The starting design was a 76-residue minibinder modelled against the TonB C-terminal domain-containing protein of Pacificimonas flava, with its first strand lying alongside a strand of the target. All structures and effects described here came from computation, and none from experiment.

Target sequence, possibly a single domain of the protein: MLMVAPAVLAWAGPVKAAWRERAVSHIVSHQVMPRSAELRGVSCRTNLTITVDGNGLVTRYDVAPRCSSDILARATDDLMLTLPQFPPPPQRKGGTAVLPISWPPTG

Starting binder sequence: GRTTFIVRADERDPDALASFLARQLSEELGSPVRVEVMSYRGNLIIVIETERPREISPELMQRFVREFIRRRRARQ

This is the structural model for those sequences.
Amino acid sequence: MLMVAPAVLAWAGPVKAAWRERAVSHIVSHQVMPRSAELRGVSCRTNLTITVDGNGLVTRYDVAPRCSSDILARATDDLMLTLPQFPPPPQRKGGTAVLPISWPPTG
Amino acid sequence: GRTTFIVRADERDPDALASFLARQLSEELGSPVRVEVMSYRGNLIIVIETERPREISPELMQRFVREFIRRRRARQ
């Protein structure tokens, strides 16, 4: 049953890792730390699980664990609503990835 | 658990869609599903709260959304 196709190679370790790195940079470059969270000194480290189509458009996301700060939990949802599409995935094959999110952004 | 779907579609009555999805998904999963829908920049943002969020695929969600829109147009 193993279907050896370009799609398998597109999501193999090094290729997936390179796309994932660009996806994390995409997120970091669009994060804006809310002033109210900054003043309260709150932070969050969580994981974003996203599903993208072949064009890099997000079709599904969830955040786990939810940020304990409601400000940062909302900021994460607001980010996902306004984020430009991701770079196209390898060979334009849609898929699911887990991306770290930090508030404040670390990049 | 919570999961959010983003579907490229336009729907003028997101609350009616939310009610439809809650009924269909609850029946499909055999457990309660709460649904909120909002429209944003040509997308429907569909927030799902259920104990079985991973049993809902993007394909299943898209199918139910298209079914709702088709039924609504047929009643026009």
């Amino acid at each position: 049953m193993l279907m050896v196709a370009p799609a398998v190679l597109a999501w193999a370790g090094p290729v997936k890792a390179a796309w994932r790195e660009r996806a994390v940079s995409h997120i970091v470059s669009h994060q804006v730390m809310p002033r109210s969270a900054e003043l309260r000194g709150v932070s969050c480290r969580t994981n974003l699980t996203i599903t993208v189509d072949g064009n890099g458009l997000v079709t599904r996301y969830d955040v786990a664990p939810r940020c304990s700060s409601d400000i940062l939990a909302r900021a994460t949802d607001d980010l996902m609503l306004t984020l430009p599409q991701f770079p196209p995935p390898p060979q334009r094959k849609g898929g699911t990835a887990v991306l770290p999110i930090s508030w404040p952004p670390t990049g | 658990g919570r999961t959010t779907f983003i579907v490229r579609a336009d729907e003028r009555d997101p609350d009616a869609l939310a009610s439809f999805l809650a009924r269909q998904l609850s029946e499909e999963l055999g457990s309660p599903v709460r649904v909120e829908v909002m429209s944003y920049r040509g997308n429907l943002i569909i927030v799902i709260e259920t104990e079985r969020p991973r049993e809902i695929s993007p394909e299943l969600m898209q199918r139910f959304v298209r079914e709702f829109i088709r039924r609504r147009r047929a009643r026009q």

The two strands paired through backbone hydrogen bonds, from binder Thr4 to target Tyr61 and from binder Ile6 to target Thr59. The side chain of Thr4 rested on Tyr61, and that of Ile6 on target Val58, Thr59 and Tyr61. Target Arg60 lay against binder Thr3 and Phe5 and formed hydrogen bonds with Thr3 and with the backbone of the binder's loop residues Pro53 and Ile56. Binder Arg2 made a salt bridge with target Asp77, close to the like charge of target Arg66. From the binder's second and third strands, Tyr40 and Ile45 covered Leu81 on a target helix. This design was the first parent sequence, the best design at any point being the one on which swaps were made and against which they were judged.

The mutant F5M/R54I/I56T was predicted to destabilize the complex severely. It could not be placed reliably on the target, so its contacts were unknown. All three swaps lay around target Arg60, which had met Phe5 and the Ile56 backbone and just grazed Arg54. The surroundings of that arginine may have been disturbed, but no one swap could be blamed.

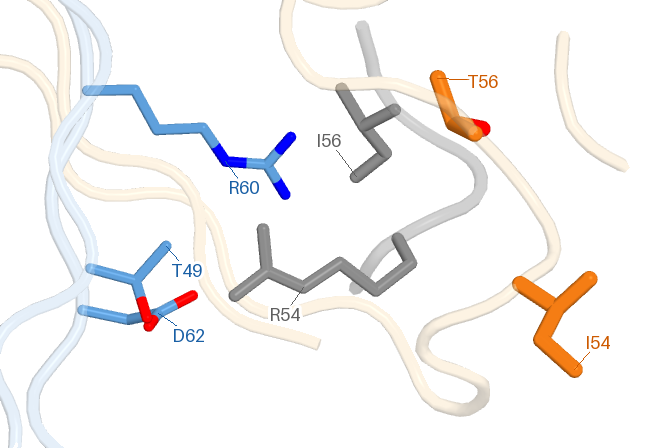
R54I and I56T laid onto the parent's pose near target Thr49, Arg60 and Asp62, with old side chains in gray, new ones in orange and target residues in blue. Dashes in these pictures mark polar contacts in a single prediction; the text counts only contacts that most of the models share.

F5Q alone was also predicted to be strongly destabilizing. Gln5 still lay against target Arg60, and binder Pro58 gained contact with target Thr59 and Arg60, but Thr3 and the Pro53 backbone both lost their hold on the arginine. A flat aromatic ring can support an arginine side chain, and the flexible, polar glutamine probably positioned it less well for its other partners.

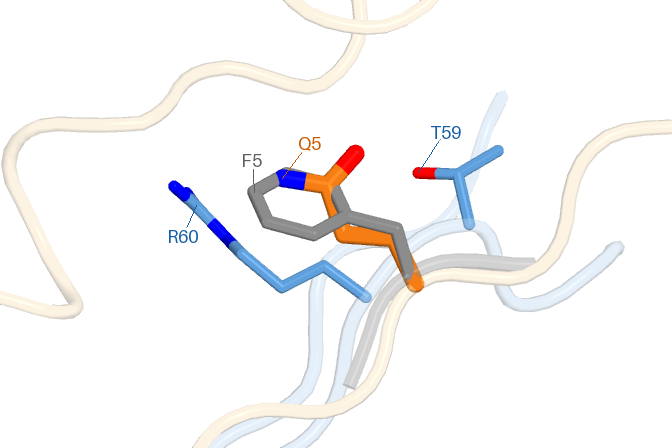
The F5Q swap with target Thr59 and Arg60.

Combining R2E, T4L and Y40F gave a large predicted destabilization, and no dependable binding geometry emerged. Glu2 put a negative charge where arginine had paired with target Asp77, Leu4 added bulk beside target Tyr61, and Phe40 removed a hydroxyl near target Leu81. Charge repulsion was a plausible cause, though it was not tested separately.

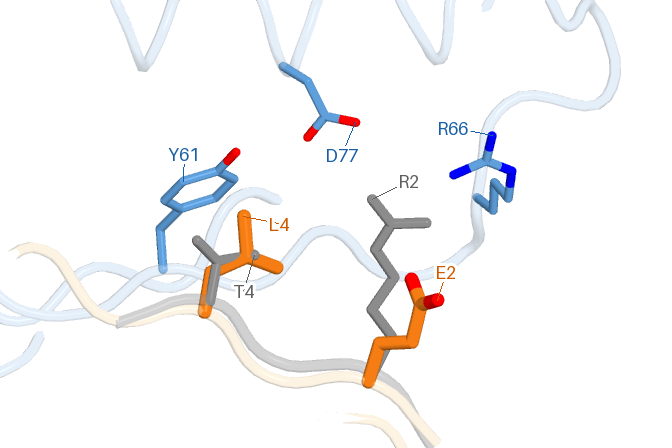
T4L and R2E laid onto the parent's pose, with target Tyr61, Arg66 and Asp77.

The mutant I6R/E27H/P53R left the predicted stability essentially unchanged. Arg6 kept the strand pairing with target Thr59 and traded the nonpolar contacts of isoleucine for hydrogen bonds to the backbone of target Met80 and Leu81. Arg53 gave up the backbone bond to target Arg60 and formed a salt bridge with target Asp62, while position 27 stayed off the interface. Binder Glu55 and Pro58 engaged Arg60, and Thr3 lost its hydrogen bond to it. Gains and losses apparently cancelled, and the parent sequence was retained.

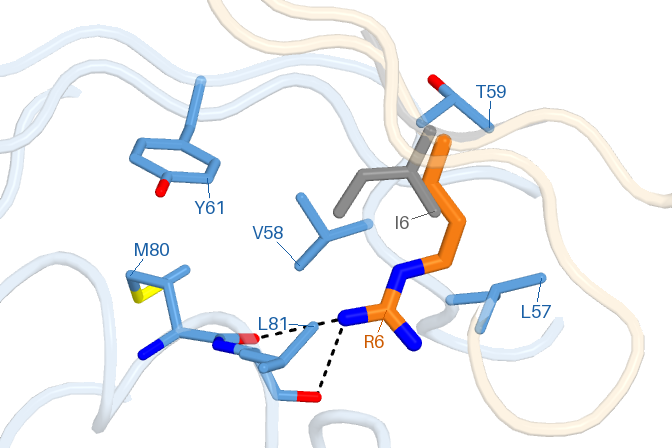
The I6R swap with target Leu57, Val58, Thr59, Tyr61, Met80 and Leu81.

T3K was predicted to destabilize the complex sharply, leaving the binder without a credible placement. Thr3 had hydrogen-bonded to target Arg60 and nestled against it. Lysine removed the hydroxyl and brought a long, positively charged side chain next to that arginine, so both repulsion and crowding were likely.

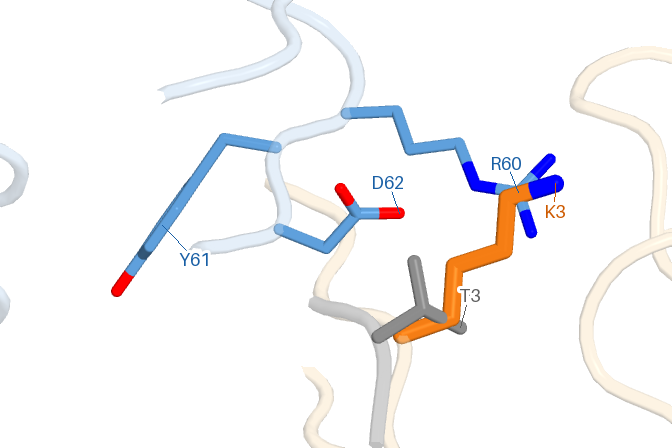
T3K laid onto the parent's pose, with target Arg60, Tyr61 and Asp62.

With R2K, the complex was predicted to be about as stable as before. Lys2 reproduced both the salt bridge with target Asp77 and the proximity to target Arg66. A positive charge on a long side chain thus seemed sufficient here, but the swap offered no advantage and was not kept.

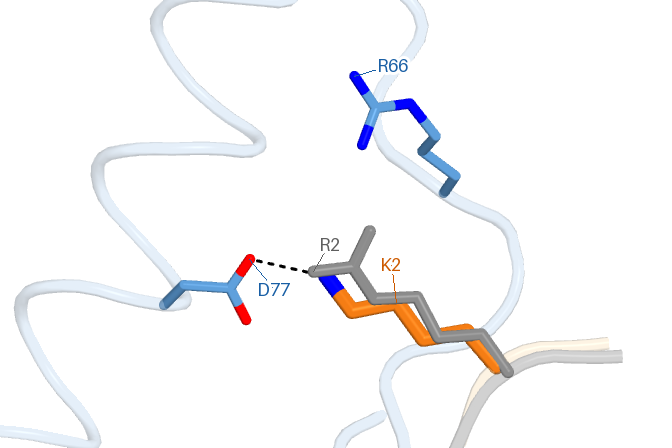
The R2K swap with target Arg66 and Asp77.

T4V was predicted to stabilize the complex. Like threonine, Val4 paired with the backbone of target Tyr61 and rested on its side chain. The two residues have nearly the same shape, with a methyl group in place of the hydroxyl, so the gain probably came from a more hydrophobic surface against the tyrosine. This mutant became the parent sequence.

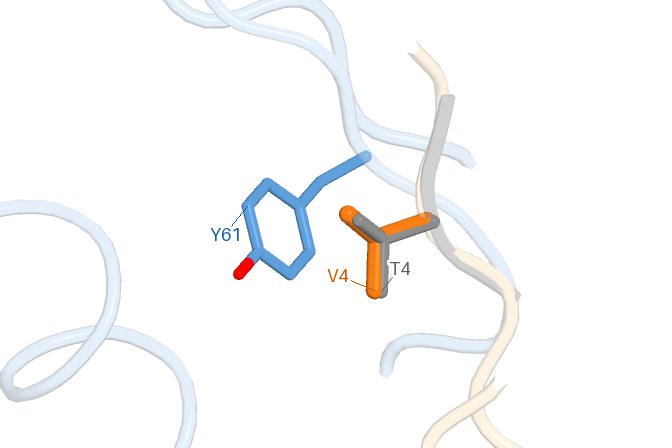
The T4V swap with target Tyr61.

For R2Q/I45D/R54E, the prediction was a severe destabilization, with no well-defined arrangement of the two chains. Gln2 lacked the charge that had paired with target Asp77, and Asp45 placed a carboxylate where isoleucine had covered the hydrophobic target Leu81. Either could have been costly. Position 54 had only brushed target Arg60, and its share was unknown.

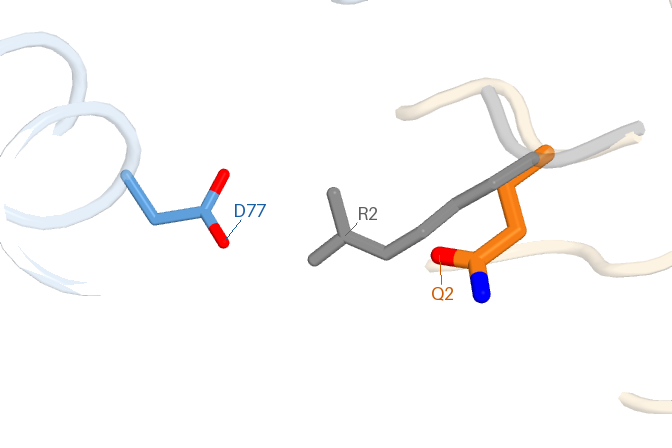
R2Q laid onto the parent's pose, with target Asp77.

The swaps V4I, M38K and Y40I together were predicted to destabilize the complex. Ile4 kept the same contacts with target Tyr61 as valine. Lys38 lost the faint contact that methionine had made with target Leu81, and Ile40 hardly reached that leucine, which tyrosine had covered. Poorer burial of Leu81 may have contributed, as may the larger residue at position 4.

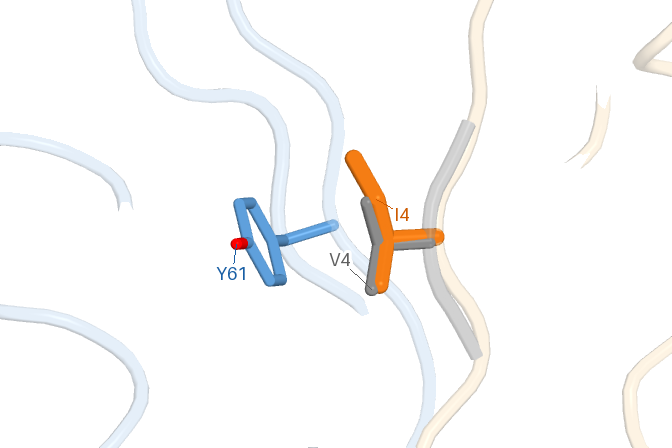
The V4I swap with target Tyr61.

F5L was predicted to be destabilizing. Leu5 remained against target Arg60, but the binder shifted on the target. Since neither leucine nor glutamine could stand in for phenylalanine, hydrophobicity alone appeared insufficient, and the broad face of the ring was probably what suited the arginine.

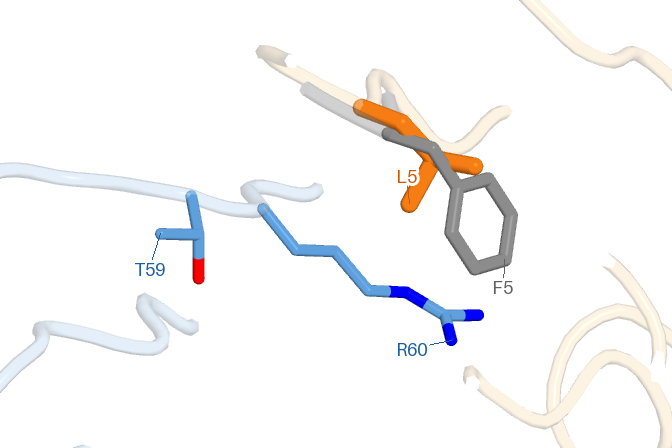
The F5L swap with target Thr59 and Arg60, the old binder laid onto the new pose.

A large predicted destabilization followed from V4G. Gly4 retained the backbone pairing with target Tyr61 but had no side chain to set against it. New contacts from binder Arg2, Thr3 and Ile6 to target Arg66, Asp62 and Pro84, respectively, did not compensate. Glycine presumably left a gap and, being a poor strand former, may also have loosened the binder's edge.

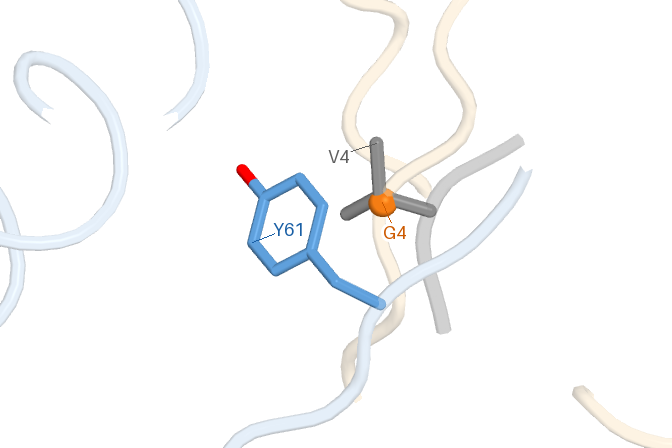
The V4G swap with target Tyr61.

The mutant R2N/R8P/I56R was predicted to destabilize the complex greatly, and its position on the target was unresolved. Asn2 could not form the salt bridge with target Asp77, and Arg56 added positive charge to the loop that held target Arg60. Arg8 had made no lasting target contact, but proline could have distorted the first strand. These effects could not be separated.

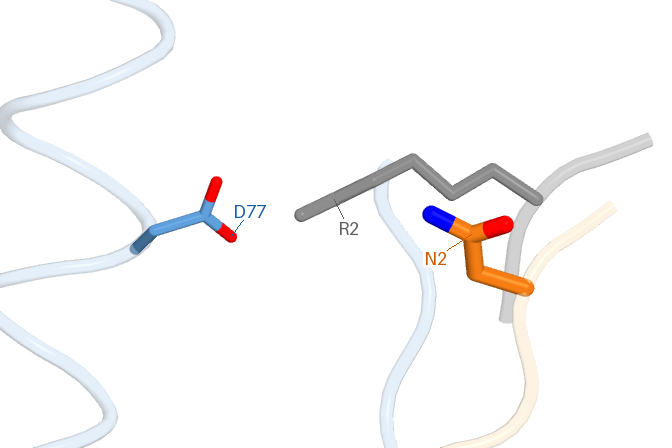
R2N laid onto the parent's pose, with target Asp77.

On its own, V4I was predicted to destabilize the complex. The backbone bond and side-chain contact with target Tyr61 both persisted, so the contacts did not explain the loss. Isoleucine is only one carbon larger than valine, which suggested a tight space. This swap might also have accounted for the result of V4I/M38K/Y40I.

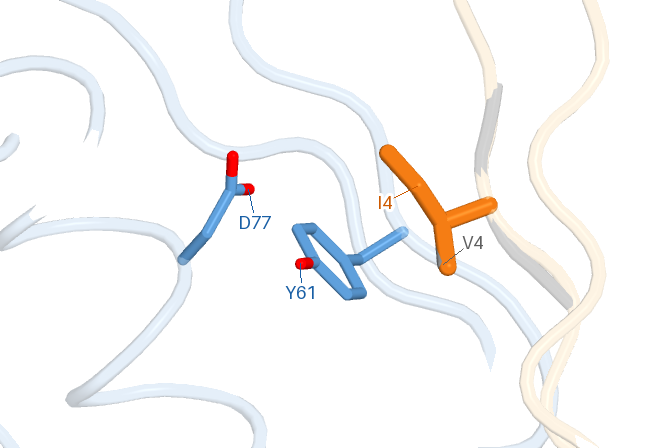
The V4I swap with target Tyr61 and Asp77.

I45L, too, was predicted to have a destabilizing effect. Leu45 still met target Leu81 and additionally reached target Asp77, while binder Thr3 gained a hydrogen bond to target Asp62 and Tyr40 touched target Thr82. The added contacts gave no account of the outcome. Isoleucine, which branches next to the backbone, may simply have suited the binder's strand better.

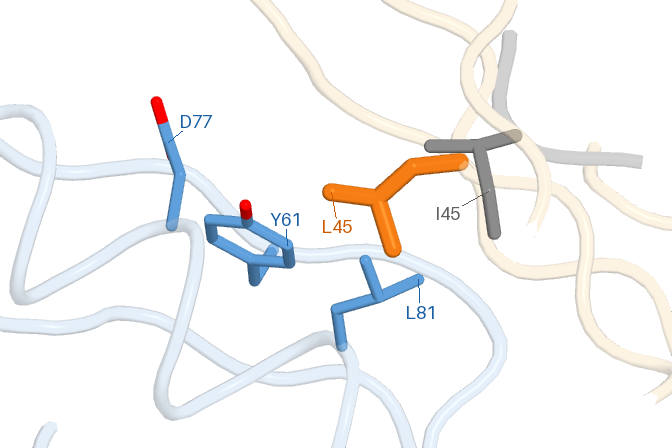
The I45L swap with target Tyr61, Asp77 and Leu81.

No appreciable change in stability was predicted for I6R/M38F/P53R. Arg6 kept the pairing with target Thr59 and, in place of the nonpolar contacts with target Val58 and Tyr61, lay against target Leu57 and bonded to the backbone of Val58 and Met80. Phe38 covered target Leu81 more fully than methionine had, and Arg53 engaged target Thr49 and Asp62. Binder Pro58 met target Arg60, but that arginine lost its hydrogen bonds with Thr3, position 53 and Ile56. The exchange again seemed even, and the swaps were not adopted.

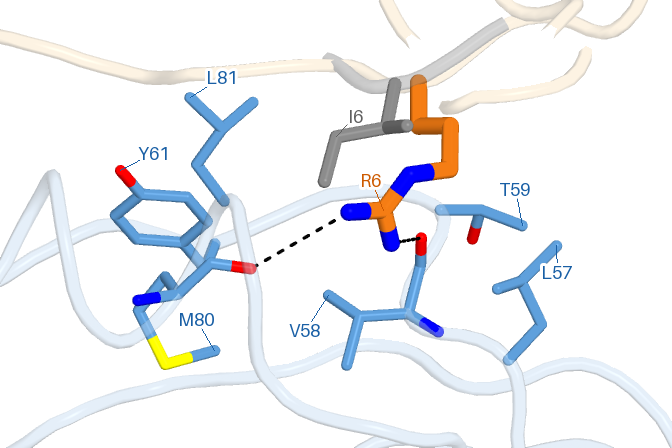
The I6R swap with target Leu57, Val58, Thr59, Tyr61, Met80 and Leu81.

The mutant T3S/V47T/R54Q was predicted to stabilize the complex. Ser3 no longer leaned on target Arg60 as threonine had, but it kept the hydrogen bond and added another to target Asp62. Binder Pro58 also settled against Arg60. Position 47 stayed clear of the target, and Gln54 only skimmed Arg60, as Arg54 had, though without a like charge. The smaller hydroxyl residue and the reduced repulsion were both plausible contributors, but neither was isolated. All three swaps joined T4V in the parent sequence.

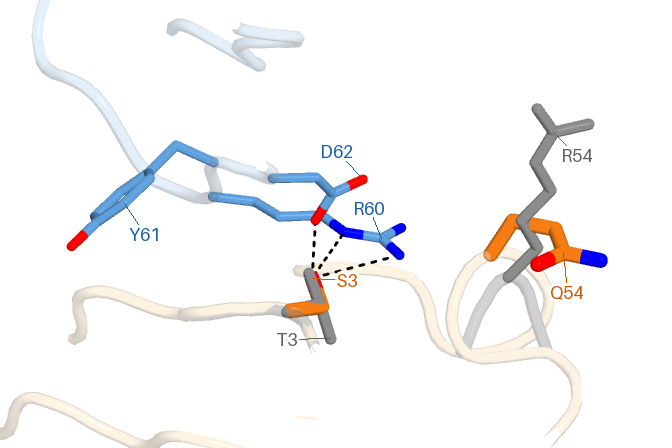
The T3S and R54Q swaps with target Arg60, Tyr61 and Asp62.

R2Y, V4T and P58G in combination were predicted to destabilize the complex substantially. Tyr2 lost the salt bridge with target Asp77 and only grazed target Asp62. Thr4 kept the contacts with target Tyr61 but restored the less favorable hydroxyl. Pro58, in the binder's second helix, had rested on target Thr51, Thr59 and Arg60, whereas Gly58 scarcely reached Arg60 alone. Binder Ile6 gained contact with Thr59, but the losses probably accumulated.

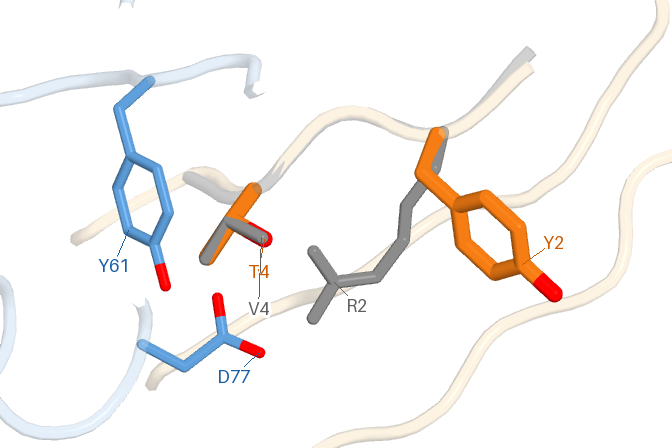
The V4T and R2Y swaps with target Tyr61 and Asp77.

V4N was predicted to be highly destabilizing. Asn4 preserved both contacts with target Tyr61 and added a hydrogen bond to its backbone, and binder Tyr40 and Ile45 gained contact with target Thr82 and Tyr61, respectively. However, Arg2 lost its salt bridge with target Asp77 and lay near target Arg66, while Pro58 came away from target Arg60. The polar amide apparently fitted this site poorly and unsettled the surrounding interface.

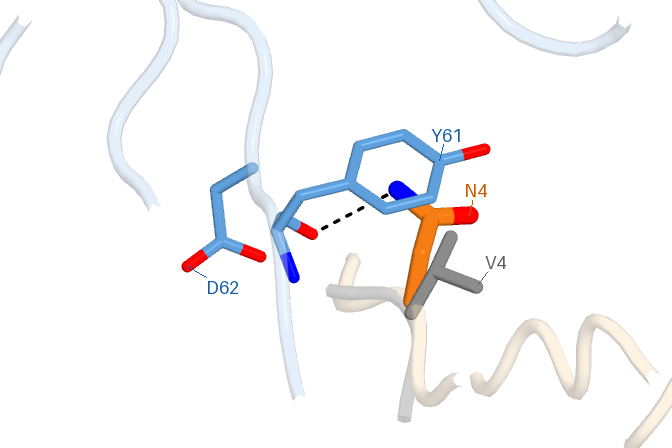
The V4N swap with target Tyr61 and Asp62.

The mutant R2N/F5Q/I56Q was predicted to destabilize the complex heavily and yielded no trustworthy model of binding. It removed the charge facing target Asp77 and the ring against target Arg60, and altered a loop residue whose backbone had bonded to that arginine. F5Q alone had been very damaging in the starting design, so it may have been enough here.

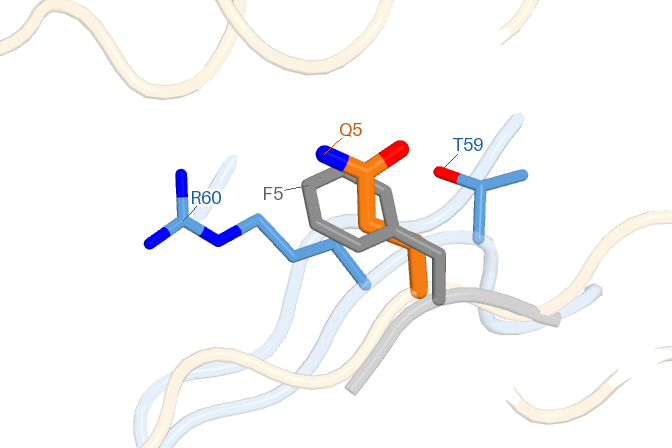
The F5Q swap with target Thr59 and Arg60.

The best design overall carried T3S, T4V, V47T and R54Q. It was predicted to form a far more stable complex than the starting design, and its interface was modelled with confidence.

Final binder sequence: GRSVFIVRADERDPDALASFLARQLSEELGSPVRVEVMSYRGNLIITIETERPQEISPELMQRFVREFIRRRRARQ

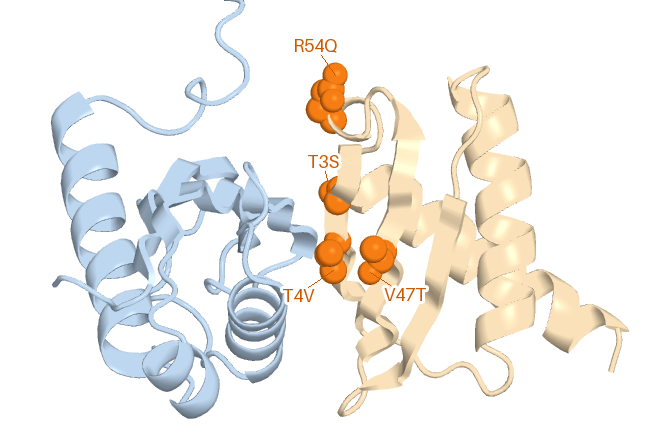
The whole final complex, with the target in pale blue, the binder in pale orange and the side chains that differ from the start as orange spheres.

Taken together, the predictions favored a binder strand paired through positions 4 and 6 with target Tyr61 and Thr59. Position 4 called for a compact, hydrophobic, branched side chain, with valine preferred to the more polar threonine and asparagine, the larger isoleucine and the bare glycine. Position 6 was more permissive, accepting isoleucine or, alongside other swaps, arginine. Around target Arg60, the predictions favored phenylalanine at position 5 and a small hydroxyl residue at position 3, supported by the backbone of Pro53 and Ile56 and by the ring of Pro58. Position 2 was best served by arginine or lysine facing target Asp77, and every mutant without that charge fared much worse, although each carried other swaps. Target Leu81 was suited by hydrophobic cover from Tyr40 and Ile45. The changes to avoid were lysine at position 3, glutamine or leucine at position 5, leucine at position 45, and departures from the size and nonpolar character of valine at position 4, even when they brought an extra hydrogen bond.